# Minibinder variants against a Hyphomicrobiales lytic transglycosylase

Target, a lytic transglycosylase from Hyphomicrobiales (possibly one domain): MRQFAPFLIVVVLALPQPSLAQRAQYESMVAAHAQANGVPVELVHRVIVRESRYNPRAVHRGNYGMMQIKLATARGLGYTGTAEGLLDPETNLTYAVKYLAGAYRAAHGNHNRAVAYYAGGYYYVAKRQRQQRAQHETMSADAEYPGAPLSIAPR

Starting binder: MAFDSADLSREEVEEVLDEVLIDVENAAEYLAEVTGEPESEILEELSAIHEDWERRVYENAESREEFEELLDEFLDRLFAAIDRILAAAE

The two are predicted to dock like this:
């Protein structure tokens, strides 16, 4: 029998809750990044609670900051700084919410799937798909001759 | 071996394998929280997929393209397992 504990008492007791002040400190910052990336604000908060409980200095096994993003993931999204820089809340949210947005779209708006994809490395899927498109365009240019059937599908 | 190419070093391959293993472990932990299933059983299933990918990489990847094709196959299997586990519990 499925025993998905109600979100009520068992979840609260099993998951230490951040103080109201910790959550409130980041509320407008989270809302801005969520809005900018088309991700529900509550989903971003859910990931933050799970990953760090609003501790911007959290580091665990190569995952950094409030949303526990890897340096390589942030770099693939345009970050040019150091791993230490990902412990700044604004910087962390800038790149981690972009990453979450990709997972959210891949999950077709399902929050449980989006979080599972976020945790399971969806970034590598998005990176590989961009690289496949780039290689496809290069191969089409290299194979430019009149008789070849070219199968170039937009991604 | 993946190490023979200027485009693909053993260090890069092993770094990606290790980073993805951490993601697998994080996914198993989350799936256990959401589904109520034992984390050890979920991790056993997901890490078996990772172990098979790692073996194939060491045995077969001679270029970056081959490594990334194997990575894509692994991700398809991983996300299919994640979807199945979520669906079975809901």
């Amino acid at each position: 029998m499925r025993q998905f504990a109600p979100f009520l008492i068992v979840v609260v007791l099993a998951l230490p809750q951040p103080s109201l002040a910790q959550r409130a400190q980041y509320e407008s910052m989270v809302a801005a990044h969520a809005q900018a990336n088309g991700v529900p604000v509550e989903l971003v908060h859910r990931v933050i609670v799970r990953e760090s409980r609003y501790n911007p200095r959290a580091v665990h096994r190569g995952n950094y900051g409030m949303m526990q993003i890897k340096l390589a993931t942030a770099r693939g999204l345009g970050y040019t700084g150091t791993a230490e820089g990902l412990l700044d809340p604004e910087t962390n949210l800038t790149y981690a919410v972009k990453y979450l947005a990709g997972a959210y779209r891949a999950a077709h708006g399902n929050h449980n799937r989006a979080v599972a994809y976020y945790a399971g490395g969806y970034y590598y899927v998005a990176k590989r798909q961009r690289q496949q498109r780039a290689q496809h365009e290069t191969m089409s240019a290299d194979a430019e001759y009149p008789g070849a059937p070219l199968s170039i599908a937009p991604r | 071996m993946a190490f023979d190419s200027a485009d693909l070093s053993r260090e890069e391959v092993e770094e990606v394998l290790d980073e993805v293993l951490i993601d697998v472990e994080n996914a198993a932990e989350y799936l256990a929280e959401v589904t109520g299933e034992p984390e050890s059983e979920i991790l056993e299933e997901l890490s078996a997929i990772h172990e098979d990918w790692e073996r194939r990489v060491y045995e077969n990847a001679e270029s970056r393209e081959e490594f990334e094709e194997l990575l894509d196959e692994f991700l398809d299997r991983l996300f299919a397992a994640i979807d199945r586990i979520l669906a079975a519990a809901e």

Nothing was measured in the lab: all structures were computed, and each effect was judged from the predicted interface.

## Glutamine in place of Tyr30

Glutamine in place of the binder's Tyr30, on helix 1, was predicted to be deleterious, so the starting design remained the reference. Tyrosine had hydrogen-bonded to target Arg46 and Asn112 and rested against Arg50, Val115 and Ala116. The variant could not be placed reliably, perhaps because glutamine is too polar for that patch.

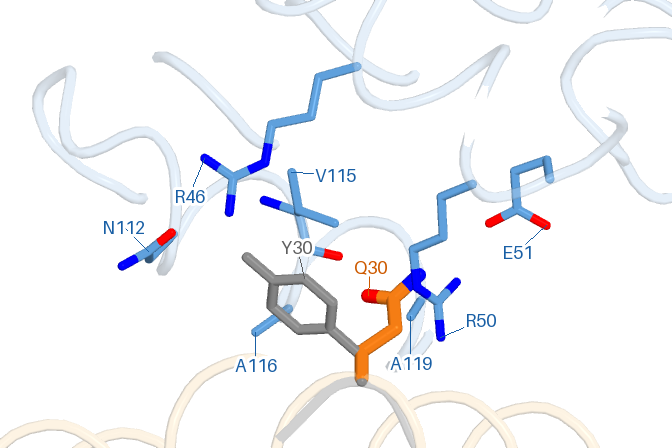
Glutamine (orange) in place of Tyr30 (gray), with target residues including Arg46, Arg50 and Asn112 in blue. Each close-up shows one of several predicted models, with close polar atoms joined by dashes; the discussion ignores those that don't recur across predictions.

## Phenylalanine in place of Asp23

With phenylalanine in place of Asp23, on helix 1, the predicted effect was deleterious. Aspartate had formed a salt bridge with target Lys70 and lain against Gly120 and Gly121. No dependable pose emerged, and a bulky ring may fit poorly so near the target's backbone.

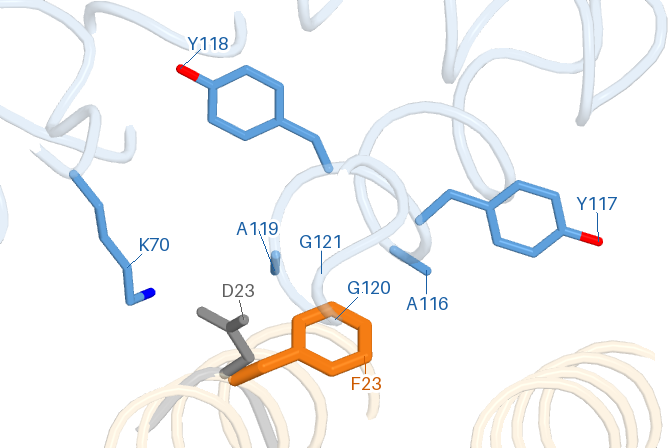
Phenylalanine in place of Asp23, with target Lys70, Gly120 and Gly121.

## Tryptophan in place of Asp83

Tryptophan in place of Asp83, on helix 3, was predicted to be strongly deleterious. Aspartate had made a salt bridge to target Arg113 and a hydrogen bond to Tyr117. The binder's placement became uncertain, plausibly because a large neutral ring cannot reproduce that pairing.

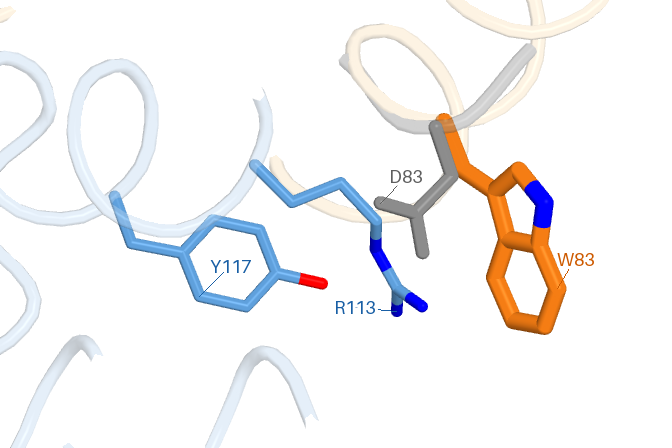
Tryptophan in place of Asp83, with target Arg113 and Tyr117.

## Tyrosine in place of Asp83

The prediction for tyrosine in place of Asp83 was strongly deleterious, with no trustworthy pose. Tyrosine can hydrogen-bond, but it lacks the negative charge that probably suited target Arg113.

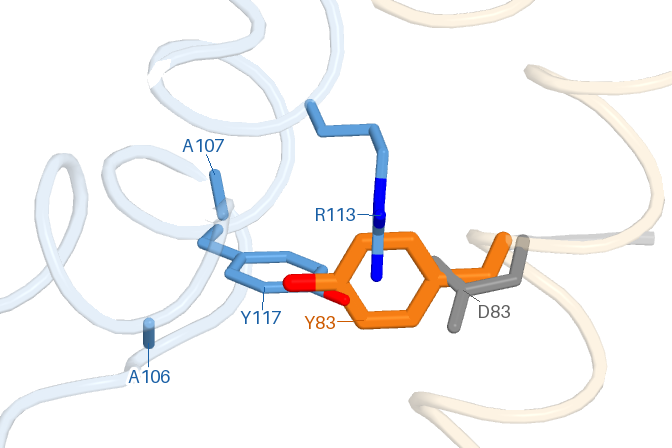
Tyrosine in place of Asp83, with target Arg113 and Tyr117.

## Arginine in place of Val20

Arginine in place of Val20, on helix 1, was predicted to be beneficial, and this variant became the reference. Valine had lain against target Tyr124, whereas arginine only grazed target Lys70.

The binder shifted: its Val16 met target Tyr124, its Leu21 met Tyr123, and its Asp23 traded packing against Gly120 for a hydrogen bond between their backbones. Binder Ile22 and Tyr30 lost their packing against target Arg61 and Asn112, respectively. The gain may have come from this repositioning, since arginine's own contact explained little.

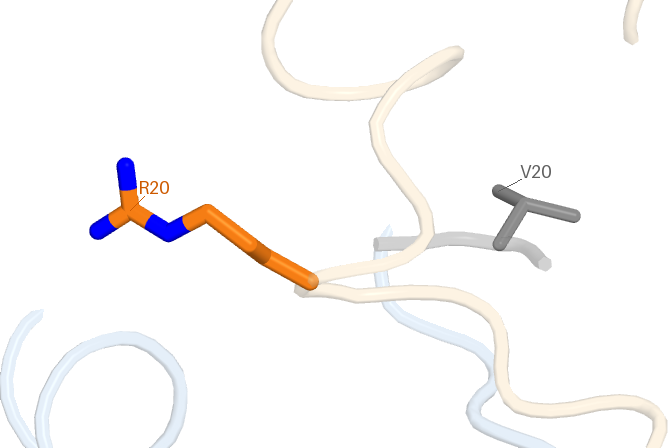
Arginine in place of Val20, with no target residue near enough to draw.

## Tyrosine in place of Asn26, glutamate in place of Asp76

Together, tyrosine in place of Asn26 and glutamate in place of Asp76 were predicted to be strongly deleterious. On helix 1, Asn26 had hydrogen-bonded to target Arg50 and the Ala119 backbone. On helix 3, Asp76 had paired with target Arg128. The new pose was unresolved, and neither edit could be blamed alone.

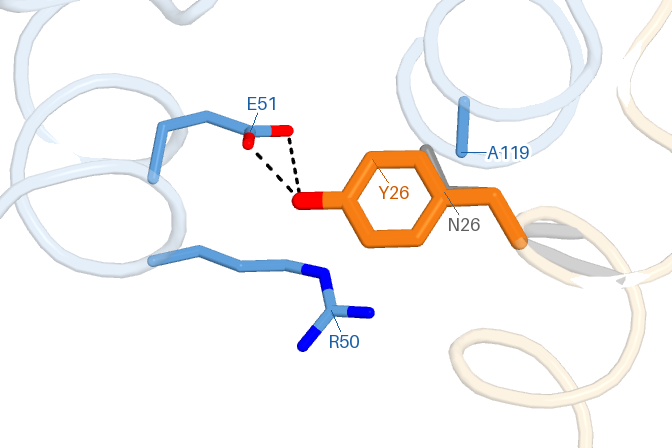
Tyrosine in place of Asn26, with target Arg50, Glu51 and Ala119.

## Tyrosine in place of Asp76

Tyrosine in place of Asp76 was predicted to be neutral and was not kept. The salt bridge to target Arg128 disappeared, and tyrosine found no lasting partner. Binder Glu68 paired with that arginine instead, which may have compensated.

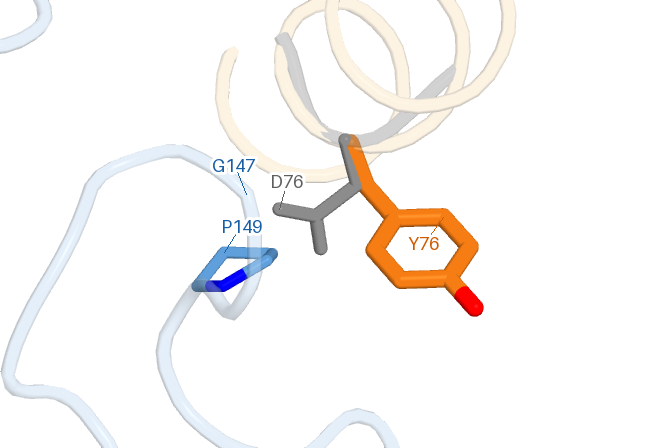
Tyrosine in place of Asp76, with target Gly147 and Pro149.

## Isoleucine in place of Val16

Isoleucine in place of Val16, on helix 1, had a neutral predicted effect, leaving the reference unchanged. Valine's contact with target Tyr124 was lost, as were those of binder Leu21 with Tyr123 and binder Asp76 with Arg128. These contacts apparently mattered little.

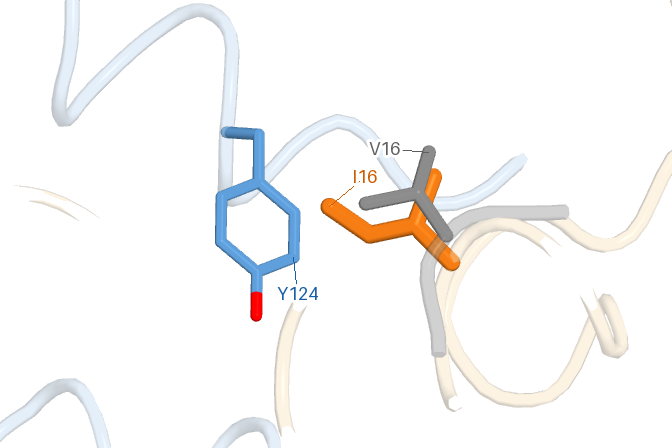
Isoleucine in place of Val16, with target Tyr124.

## Glycine in place of Asp23

Glycine in place of Asp23 was predicted to be strongly deleterious and gave no reliable pose. The reference's hydrogen bond to target Gly120 used backbone atoms that glycine also has, so that contact did not explain the result. Glycine's flexibility may have loosened the helix.

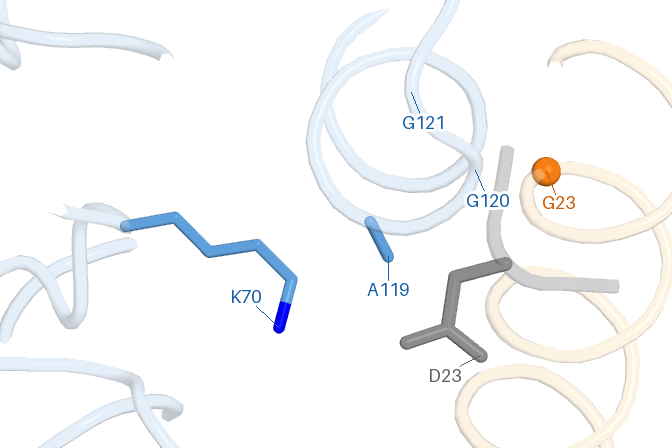
Glycine in place of Asp23, with target Lys70 and Gly120.

## Lysine in place of Asp83

For lysine in place of Asp83, the predicted effect was deleterious. Lysine still touched target Arg113, but like charges, presumably repelling, replaced the salt bridge, and the hydrogen bond to target Tyr117 vanished. Binder Asp76 and Phe79 also parted from target Arg128 and Val125, respectively.

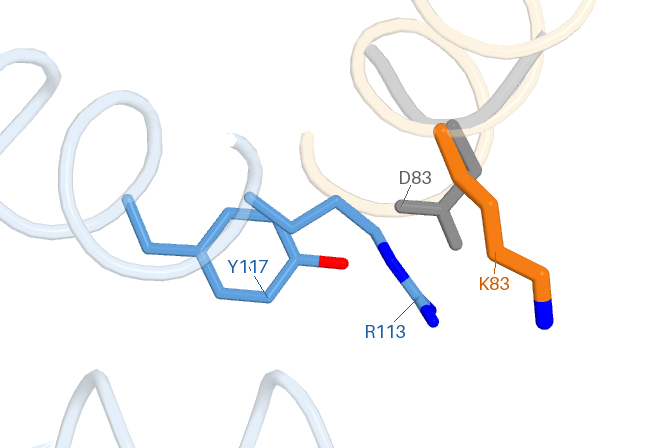
Lysine in place of Asp83, with target Arg113 and Tyr117.

## Alanine in place of Ile22, isoleucine in place of Asp83

Alanine in place of Ile22, combined with isoleucine in place of Asp83, was predicted to be strongly deleterious, leaving the pose uncertain. Ile22, on helix 1, had only brushed target Gly120 and Gly121. Losing aspartate's bonds to target Arg113 and Tyr117 seemed the likelier cause, though the edits were not separated.

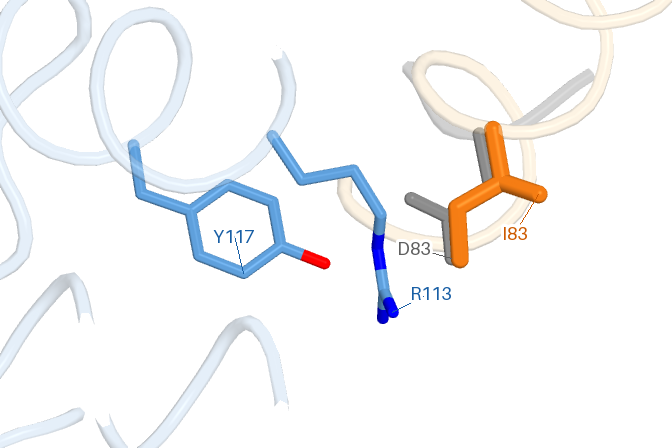
Isoleucine in place of Asp83, with target Arg113 and Tyr117.

## Arginine in place of Leu86

Arginine in place of Leu86, on helix 3, was predicted to be strongly deleterious. Leucine had nestled against target Asn112 and Arg113. The variant had no convincing placement, possibly because it brought a positive charge up to the target's arginine.

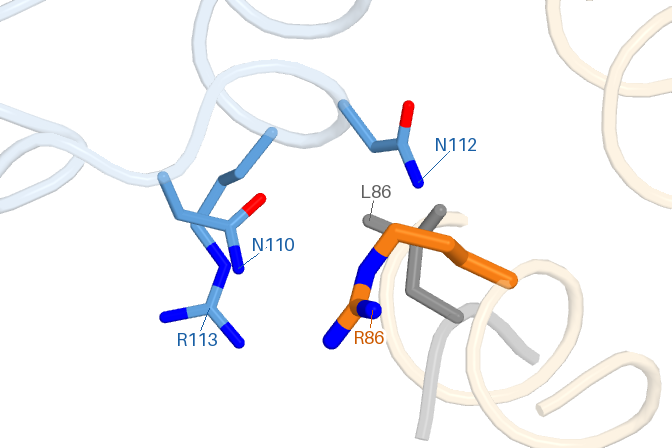
Arginine in place of Leu86, with target Asn110, Asn112 and Arg113.

## Threonine in place of Asp23, tryptophan in place of Asp83

Pairing threonine in place of Asp23 with tryptophan in place of Asp83 was predicted to be strongly deleterious, with no settled pose. The first aspartate had bonded to target Gly120 through its backbone, the second to target Arg113 and Tyr117. Tryptophan alone had been costly in the starting design, so threonine's share remained unknown.

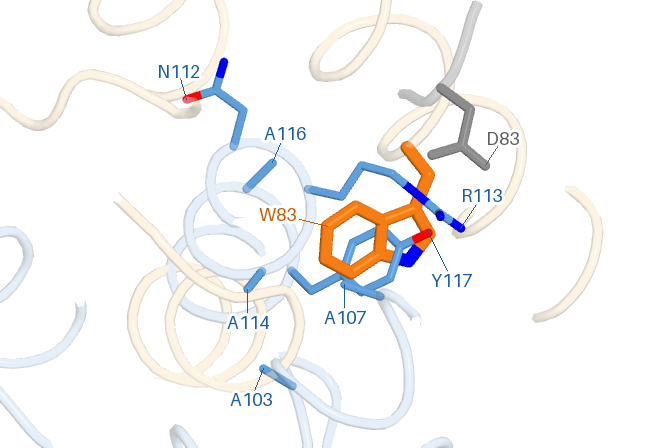
Tryptophan in place of Asp83, with target Asn112, Arg113 and Tyr117.

## Serine in place of Asn26

Serine in place of Asn26 had a deleterious predicted effect. It still touched target Ala119 and made a backbone hydrogen bond with Arg50, but lost asparagine's bond to the Ala119 backbone, perhaps for lack of reach. The binder shifted, and its Asp72 and Asp76 lost salt bridges to target Arg128. New packing against target Asn112 and Tyr122 apparently did not compensate.

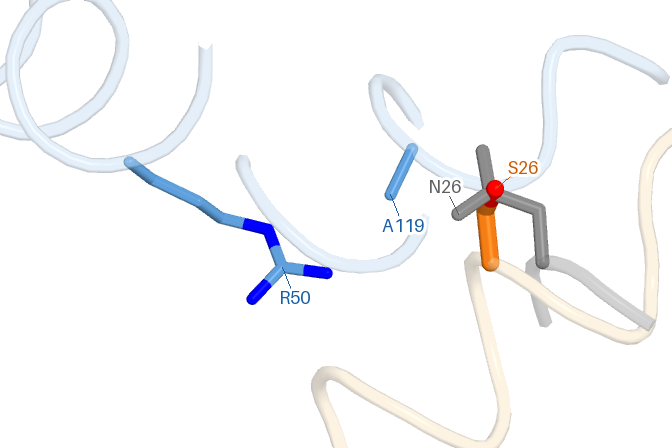
Serine in place of Asn26, with target Arg50 and Ala119.

## Glutamine in place of Asp23, tyrosine in place of Leu86

Glutamine in place of Asp23 and tyrosine in place of Leu86 were jointly predicted to be strongly deleterious. Aspartate had supplied the backbone bond to target Gly120, and leucine the packing against target Asn112 and Arg113. The pose was too uncertain to interpret, and either edit could have been responsible.

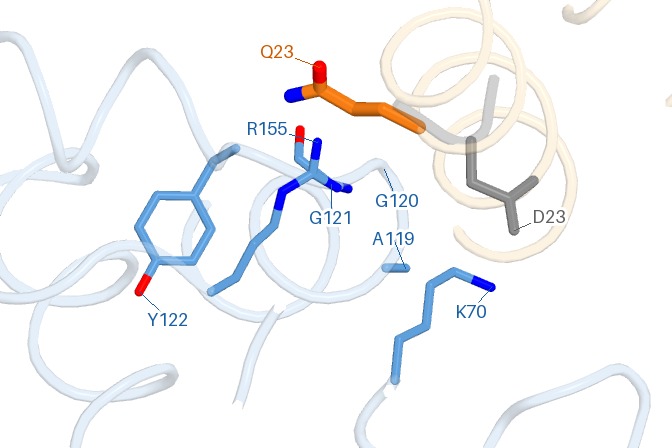
Glutamine in place of Asp23, with target Lys70, Gly120 and Gly121.

## Aspartate in place of Ile22

Aspartate in place of Ile22 was predicted to be strongly beneficial and joined Arg20 in the reference. Where isoleucine had skimmed target Gly120 and Gly121, aspartate formed salt bridges with target Arg61 and Lys70 and a hydrogen bond with Asn63. A compact carboxylate probably suited this basic, polar loop surface.

The pose shifted, bringing binder Glu19 against target Lys70, and binder Arg20 against Tyr124 and near the like-charged Lys70. The packing by binder Val16 and Leu21 and the backbone bond of Asp23 were lost.

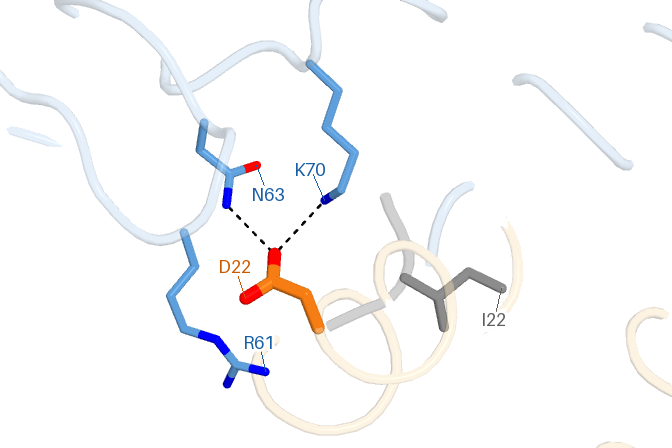
Aspartate in place of Ile22, with target Arg61, Asn63 and Lys70.

## Arginine in place of Asn26, valine in place of Tyr30

Arginine in place of Asn26, together with valine in place of Tyr30, was predicted to be beneficial, and both entered the reference. Arginine exchanged asparagine's contacts with target Arg50 and Ala119 for a salt bridge to Glu51, despite lying near target Lys70. Valine gave up tyrosine's hydrogen bonds but still lay against target Arg50, Val115 and Ala116, suggesting that nonpolar packing could suffice there. Binder Arg20 also gained a hydrogen bond to target Tyr124. Neither edit could be credited alone.

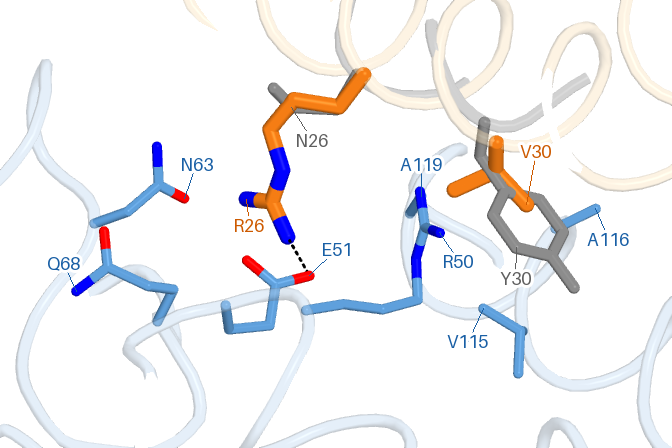
Arginine in place of Asn26 and valine in place of Tyr30, with target Arg50, Glu51, Val115 and Ala116.

## Tyrosine in place of Asp83, on the updated reference

In this background, tyrosine in place of Asp83 was predicted to be strongly deleterious and was not kept. The ring leaned on target Arg113 but lost the salt bridge and the contacts with target Tyr117, probably the main cost. The binder also moved, drawing its Phe79 away from target Gly120 and Gly121.

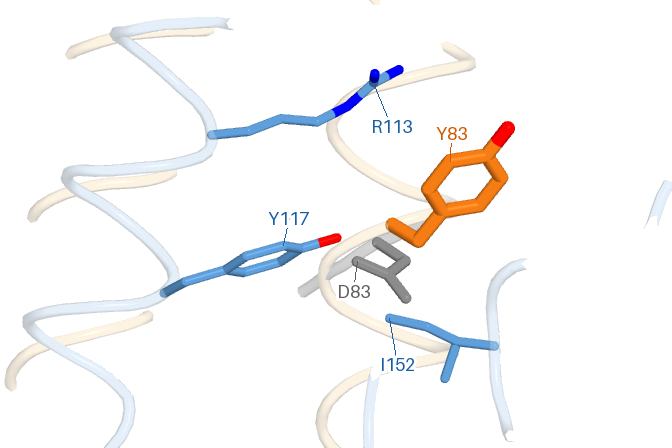
Tyrosine in place of Asp83, with target Arg113, Tyr117 and Ile152.

## The resulting design

The best design carried Arg20, Asp22, Arg26 and Val30. It was predicted to be far better than the start, and its interface was modelled with confidence.

Final binder: MAFDSADLSREEVEEVLDERLDDVERAAEVLAEVTGEPESEILEELSAIHEDWERRVYENAESREEFEELLDEFLDRLFAAIDRILAAAE

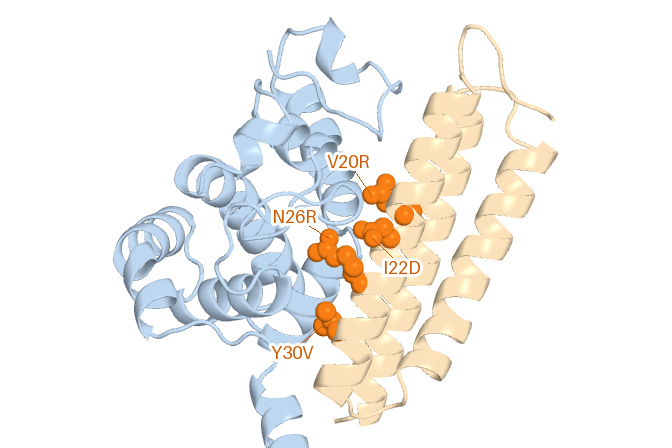
The final complex, with the target pale blue, the binder pale orange and the changed side chains as orange spheres.

## What the predictions favored

The predictions favored acidic side chains facing this largely basic site. Binder Asp22, against target Arg61 and Lys70, and binder Asp83, against target Arg113 and Tyr117, had the clearest support. Binder Asp23, Glu25 and Glu33 added salt bridges. Arginine suited position 20, and also position 26, where it reached target Glu51, though that edit was only tried alongside Val30.

Nonpolar binder residues supplied much of the packing: Val30 against target Val115 and Ala116, Leu86 against Arg113, and the unvaried Leu75, Phe79 and Ile82 across target Tyr117, Tyr124 and Val125.

The predictions argued against every replacement tried for binder Asp83, phenylalanine or glycine at 23, serine at 26, glutamine at 30 and arginine at 86.